# Nanobody substitutions at a helical surface of a gonococcal glycosyltransferase

The surface covered by the binder lay on a glycosyltransferase family 2 protein from Neisseria gonorrhoeae, of which the sequence below may be a single domain. It consisted of helical segments and neighbouring loops, with small and nonpolar side chains interspersed among polar and charged ones. The binder was a nanobody (VHH).

Target sequence: MQPLVSVLICAYNVEKYFAQSLATVVNQTWRNLDILIVDDGSTDGTLAIAKDFQKRDSRIKILAQAQNSGLIPSLNIGLDELAKSGGGGYIARTDADDIAAPGWIEKIVGEMEKDRSIIEMGAWREILSE

Starting nanobody: QVQLVESGGGLVQAGGSLRLSCTASGYTSSIIIMAWYRQAPGKERELVAAIFPNFSTIYADSVKGRFTISRDNTKNTVSLQMDSLKPEDTAVYYCNALDADYERDRVYDFWGQGTQVTVSS

A model of the two together, with the target as the first chain:
């Protein structure tokens, strides 16, 4: 019933905010989520936080880079991984230091459903918003 | 509005123990995470430990095995047991809670006033 939404999070040295941010993502009212974290070579506790969340939420997948490459390469790495997973549904992006409203995903999907006259091809792949 | 009140800070010798406590007072909807952060002089605030409603926990690598976070949901109290304290643990410790209000579609980010922990060598 709910289409899958893949949440892409690029993280680099955000240990100060990341536990709070991830808590708001895993507690979205939209339950059918796939959460992909790209750790861009963090040198602080960012990756450890991601792994601890993954232990308790099976929707989380982590791609850890050996070195920082920047936001754009990290986004491309994440998008390539999502494409390999068979796709289907929506892609939403959020910053690793943002606090998301509980209905964030539900609101985005609701807006996209209102605008369906533009796209009628099934899976929705190219939506990035906060 | 939620207010977080910390207690239990103080001066202790290296190797000693302290227990911090934080109680959330006021109306809450759904607290989705409670945590302790700390800030040493001249440094940024950092996560120390966090605990979820299901009692699962997160610890900073620097405190694993020495600190234990716990939660009493009936009193809305979170505690941090700090054992084997080191001078490097000297900081102001802050209690933090995120309260998700699903009816209003908002997350409220609450912080305590902070309690000083000083570990002498």
């Amino acid at each position: 019933m709910q289409p899958l939404v893949s949440v892409l999070i690029c993280a680099y040295n955000v240990e100060k905010y990341f536990a709070q941010s991830l808590a708001t993502v895993v507690n979205q009212t939209w339950r059918n989520l796939d959460i992909l974290i790209v750790d861009d070579g963090s040198t602080d506790g960012t990756l450890a936080i991601a792994k601890d969340f993954q232990k308790r939420d099976s929707r989380i997948k982590i791609l850890a880079q050996a070195q920082n490459s920047g936001l754009i390469p990290s986004l491309n790495i994440g998008l390539d991984e999502l494409a390999k997973s068979g796709g289907g549904g929506y892609i939403a992006r959020t910053d690793a230091d943002d606090i998301a409203a509980p209905g964030w995903i539900e609101k985005i999907v609701g807006e996209m459903e209102k605008d369906r006259s533009i796209i009628e091809m099934g899976a929705w792949r190219e939506i990035l918003s906060e | 509005q939620v207010q977080l009140v910390e207690s239990g800070g103080g001066l202790v010798q290296a190797g000693g123990s302290l227990r911090l406590s934080c109680t959330a007072s006021g109306y809450t909807s759904s607290i989705i995470i409670m945590a302790w952060y700390r800030q040493a002089p001249g440094k940024e605030r950092e996560l120390v430990a966090a605990i979820f409603p299901n009692f699962s926990t997160i610890y900073a690598d620097s405190v694993k095995g020495r600190f234990t976070i716990s939660r009493d949901n009936t009193k809305n109290t979170v505690s941090l047991q700090m054992d084997s304290l080191k001078p490097e643990d000297t900081a102001v410790y802050y209690c933090n809670a995120l309260d998700a209000d699903y009816e209003r579609d908002r997350v409220y980010d609450f912080w305590g006033q902070g309690t000083q922990v000083t570990v002498s060598s």

All structures were computed, as was each substitution's effect on binding; nothing was measured. Residues were numbered sequentially along each chain, without an antibody numbering scheme.

In the starting model, the nanobody's first binding loop, CDR1, lay against the target helix carrying A19, A23 and T24, while CDR2 met the helix carrying D52, F53 and R56. CDR3 reached from target Q20 to the target loop at I99 to G103, and framework residue E44 formed a salt bridge with target K16. Each mutant was made from, and compared with, the best design up to that point, called the working design.

## CDR3 near target Q20 and P102

The substitution L98->T in CDR3 was predicted to weaken binding greatly. The leucine had rested against target Q20, whereas the threonine mutant could not be placed on the target with confidence. Threonine is shorter, more polar and branched close to the backbone, so it may have failed to fill the same space. Leucine was retained.

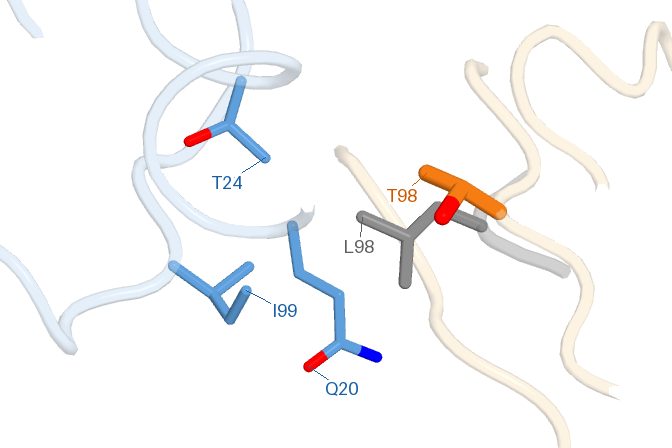
Binder L98->T, overlaid on the earlier pose near target Q20, T24 and I99, with the old side chain gray, the new one orange and target residues blue. The close-ups each come from a single predicted structure, whose polar contacts are dashed; some don't hold up in repeat predictions, and the text doesn't count them.

With D101->Y, also in CDR3, predicted affinity fell sharply. The aspartate had only grazed target P102, yet the mutant yielded no reliable complex and was discarded. So marginal a contact did not explain the loss, although an effect on the shape of the loop was possible.

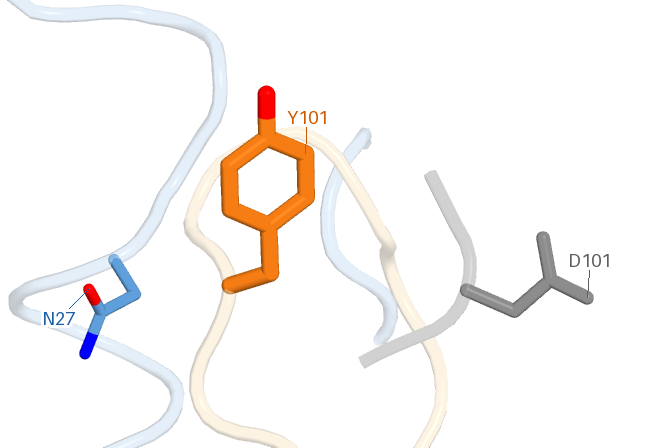
Binder D101->Y, overlaid on the earlier pose near target N27.

## CDR1 and CDR2 along the helices

Together, I33->Y in CDR1 and N54->D in CDR2 were expected to enhance affinity. The tyrosine kept the isoleucine's contacts with target A19 and A23 and extended to Q20. The aspartate brushed target R56, where the asparagine had had no consistent partner. Elsewhere, binder Y37 gained a hydrogen bond to the backbone of target K16, and binder D109 and W111 came against target I99 and Y17, respectively, while binder L47 left target I49.

A broad ring over small alanines and a negative charge near an arginine were both plausible benefits, but their contributions could not be separated. This double mutant became the working design.

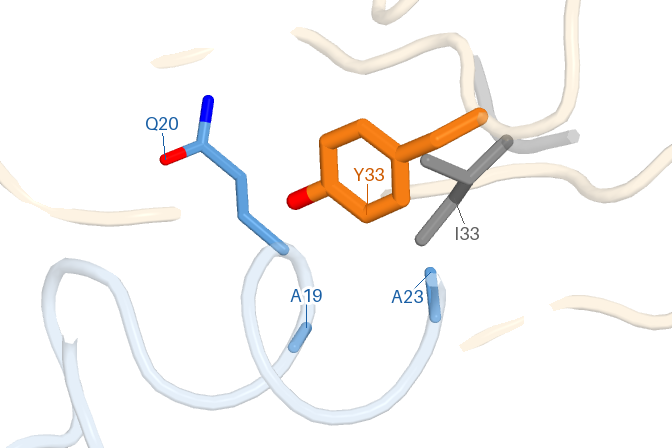
Binder I33->Y beside target A19, Q20 and A23.

The CDR2 substitution S56->R was predicted to impair binding severely. The serine had lain against target R56 and hydrogen-bonded to it, but no dependable binding arrangement emerged for the mutant. A long, positive side chain facing the target's own arginine probably brought both crowding and repulsion, and it was not adopted.

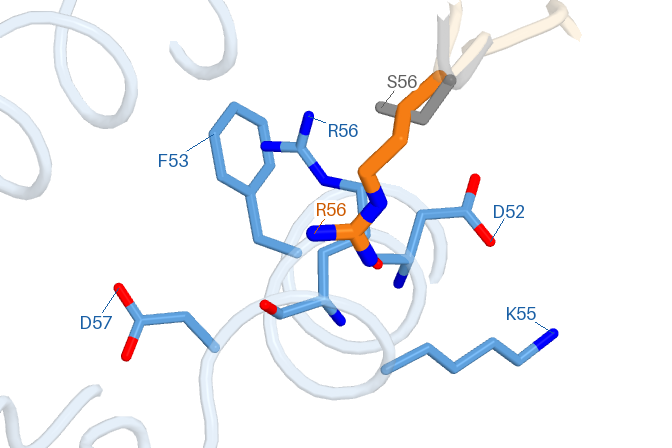
Binder S56->R, overlaid on the earlier pose near target D52, F53, K55, R56 and D57.

When D54->S and I58->T were combined in CDR2, predicted affinity fell steeply. The serine lost the aspartate's light contact with target R56. Binder I58 had leaned on target D52 and F53, whereas threonine touched target I49 and hydrogen-bonded to D52. Binder W111 also parted from target Y17. Loss of charge, loss of nonpolar surface or both may have outweighed the new hydrogen bond, and neither substitution was kept.

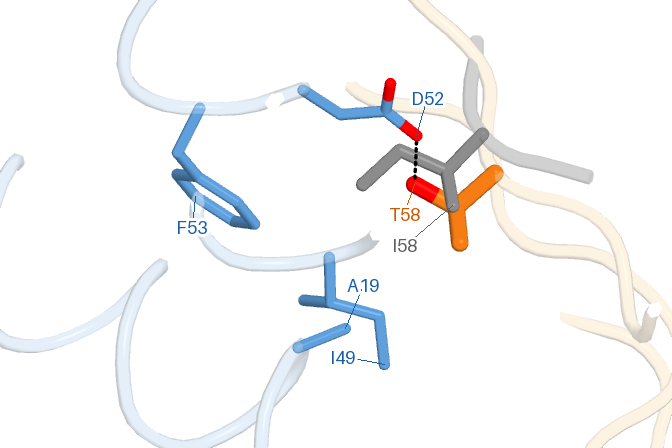
Binder I58->T beside target A19, I49, D52 and F53.

## Around target G103 and A23

A mutant pairing the CDR1 reversion Y33->I with D105->N in CDR3 was expected to reduce affinity markedly. Binder Y33 had covered target A19, Q20 and A23, and binder D105 had hydrogen-bonded to the backbone of target G103. The mutant had no trustworthy placement, leaving it unclear whether the missing ring or the missing charge mattered more. It was set aside.

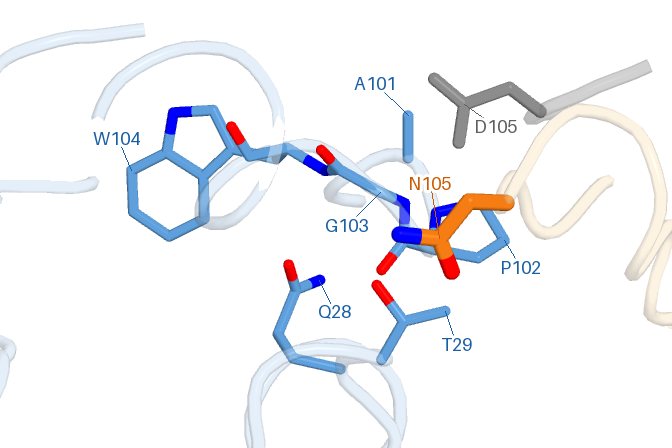
Binder D105->N, overlaid on the earlier pose near target T29, P102, G103 and W104.

On its own, D105->M was predicted to weaken binding. Methionine exchanged the hydrogen bond to target G103 for packing against target T29, P102 and G103, and binder Y102 gained a hydrogen bond to the backbone of target N27. The wider contact did not compensate, suggesting that a short, charged hydrogen-bond acceptor suited this loop better than a flexible nonpolar chain. Aspartate stayed.

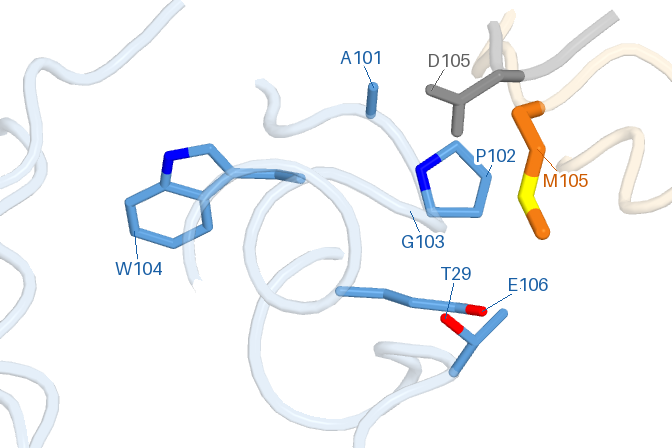
Binder D105->M beside target T29, P102 and G103.

## Aromatic side chains facing the helices

Predicted affinity fell with F52->Y in CDR2. The phenylalanine had contacted target F53 and R56. Tyrosine kept target F53 but left R56, touching A23 and hydrogen-bonding to the backbone of A19. Accommodating a hydroxyl among these largely nonpolar residues may have cost more than the bond returned, and the substitution was dropped.

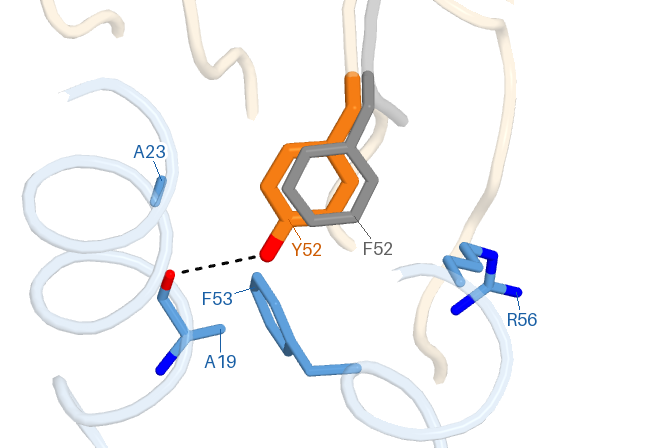
Binder F52->Y among target A19, A23, F53 and R56.

The CDR2 substitution I58->W left predicted affinity essentially unchanged. Tryptophan maintained the contact with target D52 and traded target F53 for I49, while binder Y37 settled against target K16. The site apparently had room for a large ring but drew no net benefit from it, so the working design kept isoleucine.

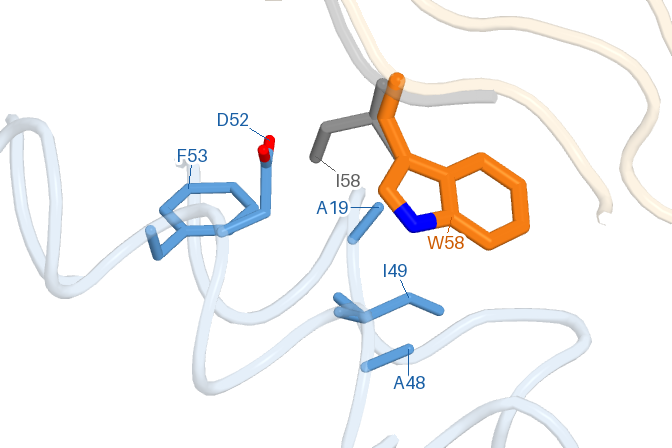
Binder I58->W beside target I49, D52 and F53.

In CDR1, Y33->F was predicted to preserve binding at about the same level. Phenylalanine covered target A19, Q20 and A23 just as tyrosine had, implying that the ring supplied the contact and the hydroxyl added little. Tyrosine remained in place.

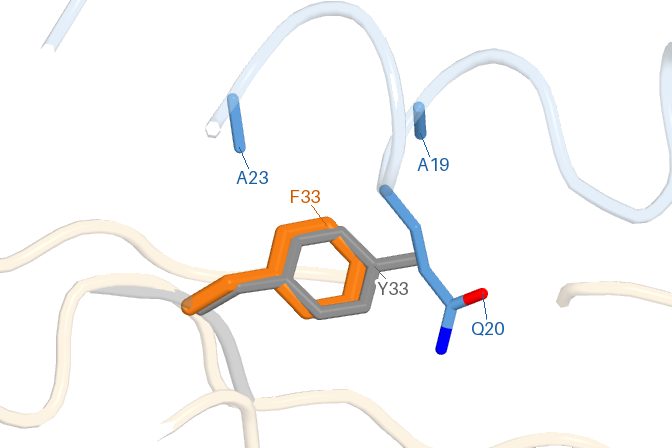
Binder Y33->F beside target A19, Q20 and A23.

## The target loops and adjoining helices

The adjacent CDR3 substitutions D105->I and R106->M were predicted to impair binding greatly. Binder D105 had bonded to the backbone of target G103, while binder R106 had made only glancing contact with target P102. With both charges removed, no credible complex was obtained and the mutant was rejected. An isoleucine side chain cannot form the aspartate's hydrogen bond, so the result agreed with that of D105->M, but a contribution from R106->M could not be excluded.

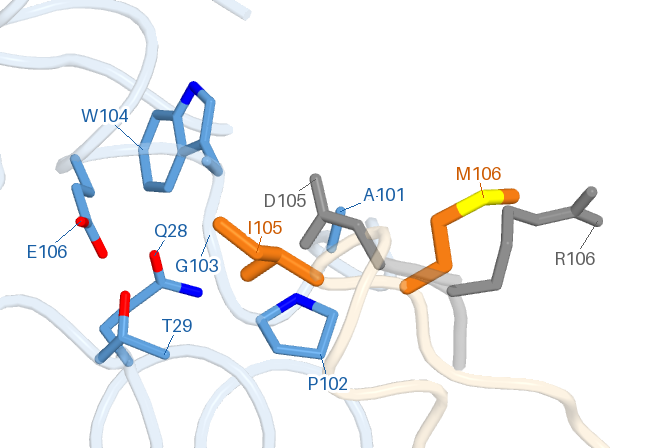
Binder D105->I and R106->M, overlaid on the earlier pose near target T29, P102, G103 and E106.

Combining Y33->L in CDR1 with Y102->V in CDR3 was expected to reduce affinity. Leucine still reached target Q20 and A23 but no longer A19, and valine held target T29 but not P102. Binder Y37 lost its hydrogen bond to target K16, and binder D109 and W111 lost their contacts with target I99 and Y17. Replacing the rings with smaller side chains may have loosened the wider interface, though neither substitution could be singled out. Both tyrosines were kept.

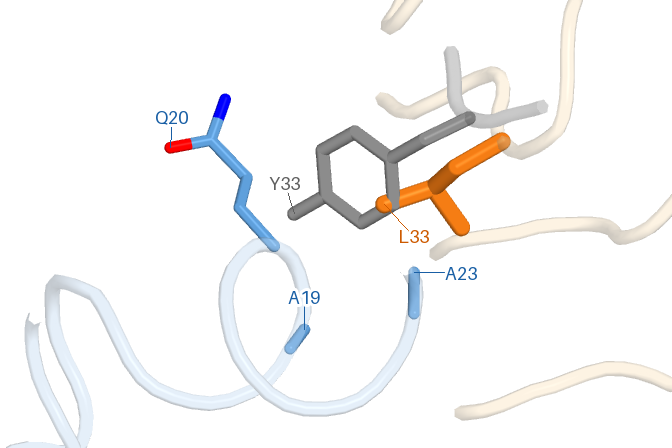
Binder Y33->L beside target A19, Q20 and A23.

After I32->Y in CDR1, predicted affinity fell by a wide margin. The isoleucine had sat against target T24, whereas tyrosine met target A23 and N27, and binder W111 lost target Y17. The larger side chain may have altered how the nanobody sat on the helix. Unlike the ring at neighbouring binder position 33, this one was not carried forward.

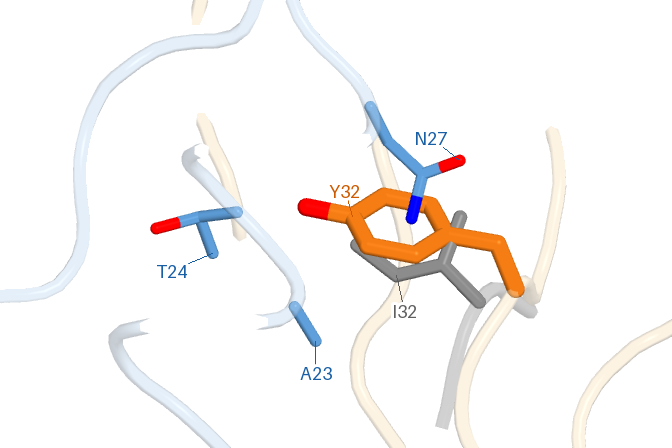
Binder I32->Y beside target A23, T24 and N27.

The CDR3 mutant bearing Y102->T and V107->Y was predicted to weaken binding drastically. Binder Y102 had spanned target T29 and P102, and binder V107 had nestled among target T24, I99 and P102. The mutant's position on the target was too uncertain to assign contacts. Crowding at the valine's site, loss of the original tyrosine's surface or both could have been responsible, and the working design was unchanged.

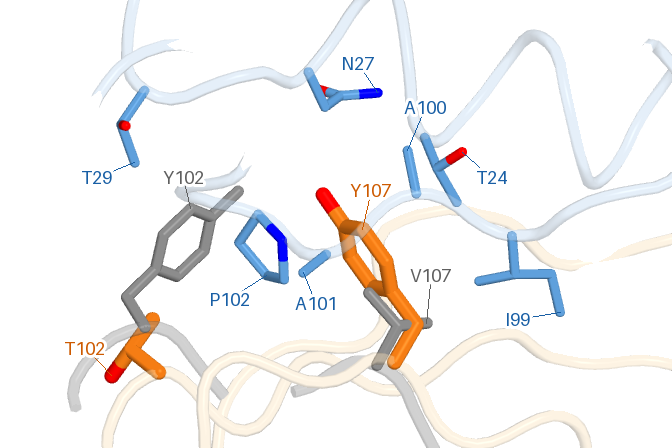
Binder V107->Y and Y102->T near target T24, T29, I99 and P102.

The pair I32->L in CDR1 and I58->V in CDR2 was expected to reduce affinity strongly. Leucine retained target T24 and added N27, and valine touched target D52 and F53 as isoleucine had. Farther away, binder D109 and W111 separated from target I99 and Y17. The local contacts did not account for so large an effect from such conservative substitutions. Both isoleucines were retained.

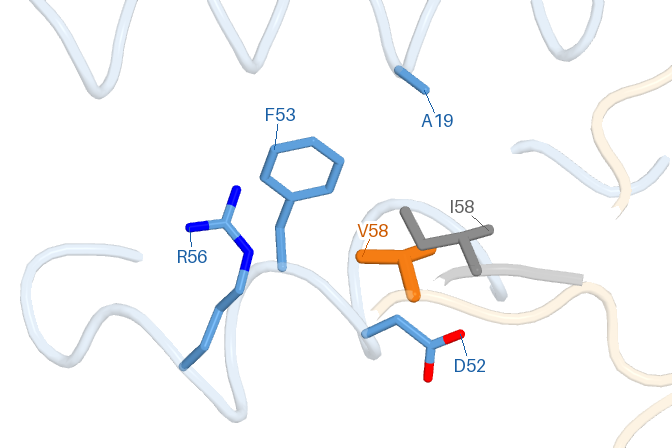
Binder I58->V near target D52, F53 and R56.

## CDR2 around target F53 and R56

Predicted affinity rose with S56->P in CDR2. Proline gave up the serine's hydrogen bond to target R56 but stayed against that residue and also met target D52, while a backbone hydrogen bond now linked binder D54 to target R56. Binder F52 shifted from target R56 to A19 and A23, and binder I58 lost target D52 and F53. Because proline restricts the backbone, it may have held CDR2 in a shape that fitted the helix better. This mutant became the working design.

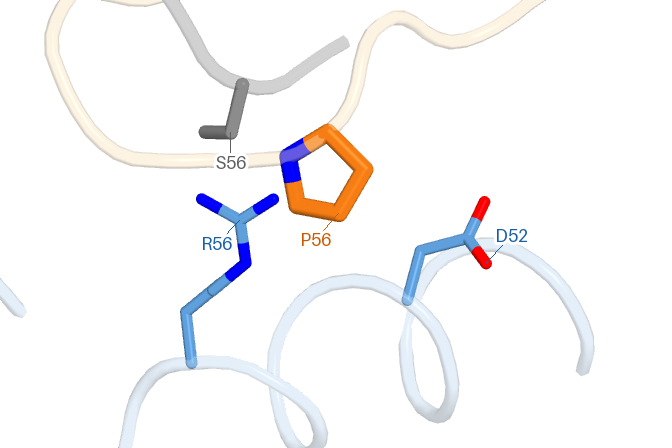
Binder S56->P beside target D52 and R56.

Introducing F55->L in CDR2 with Y102->F in CDR3 was predicted to impair binding. Binder F55 had spread across target V26, F53, R56 and D57, of which leucine reached only F53 and R56. Phenylalanine at binder position 102 kept target T29 and P102 but lacked the tyrosine's hydrogen bond to the backbone of target N27. Binder Y33 regained target A23, and binder I58 regained target D52 and F53, without offsetting the cost. Either the reduced coverage or the missing hydroxyl could have mattered, and the pair was discarded.

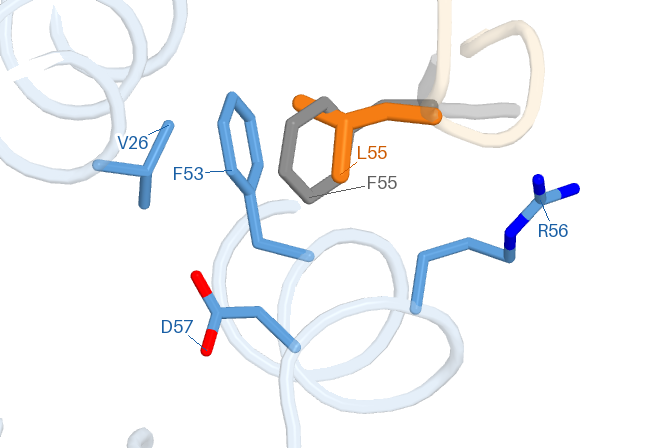
Binder F55->L among target V26, F53, R56 and D57.

The CDR2 substitution F52->I was predicted to strengthen binding. Phenylalanine had touched target A19, A23 and F53, whereas isoleucine touched only F53. Binder Y33 picked up target A23, and binder Y102 lost its hydrogen bond to target N27. A smaller nonpolar residue may have left more room for binder Y33 on the helix, an interpretation that also fitted the earlier decline with the bulkier, more polar tyrosine. The substitution was adopted.

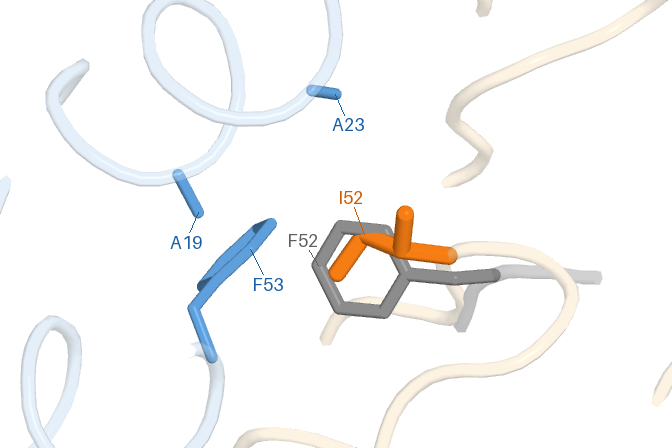
Binder F52->I near target A19, A23 and F53.

## The interface as a whole

The best design carried I33->Y, F52->I, N54->D and S56->P. Its predicted affinity was far higher than that of the starting nanobody, and its interface was modelled with confidence.

Final nanobody: QVQLVESGGGLVQAGGSLRLSCTASGYTSSIIYMAWYRQAPGKERELVAAIIPDFPTIYADSVKGRFTISRDNTKNTVSLQMDSLKPEDTAVYYCNALDADYERDRVYDFWGQGTQVTVSS

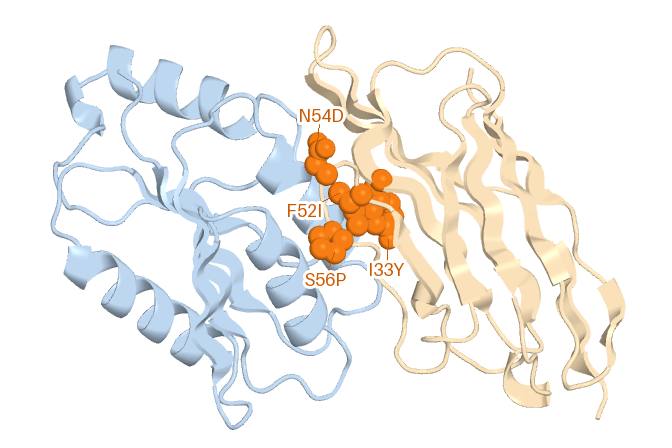
The final complex, with the target pale blue, the binder pale orange and side chains that differ from the start shown as orange spheres.

Over target A19, Q20 and A23, the predictions favored designs with an aromatic ring at binder position 33, where tyrosine and phenylalanine served about equally. Around target F53 and R56, they favored a compact nonpolar residue at binder position 52 and proline at 56, each supported by a single substitution. Binder D54 and the broad ring of F55 also belonged to the preferred arrangement, although they were varied only alongside other positions. Binder position 58 accepted isoleucine or tryptophan.

In CDR3, the predictions favored leucine at 98 against target Q20, aspartate at 105 for the backbone of target G103, and aspartate at 101 despite its scant contact. Binder Y102 and V107 supplied aromatic and compact nonpolar surface around target P102, with less direct evidence for each. Binder N96 and framework residues Y37, E44 and W111 also engaged the target but were never varied.

The predictions disfavored tyrosine at binder positions 32, 52 and 101, threonine at 98, an arginine facing target R56, and a nonpolar replacement for binder D105. An added hydrogen bond or wider contact did not reliably raise predicted affinity, and this surface appeared to favor side chains that fitted their own sites while leaving room for their neighbours.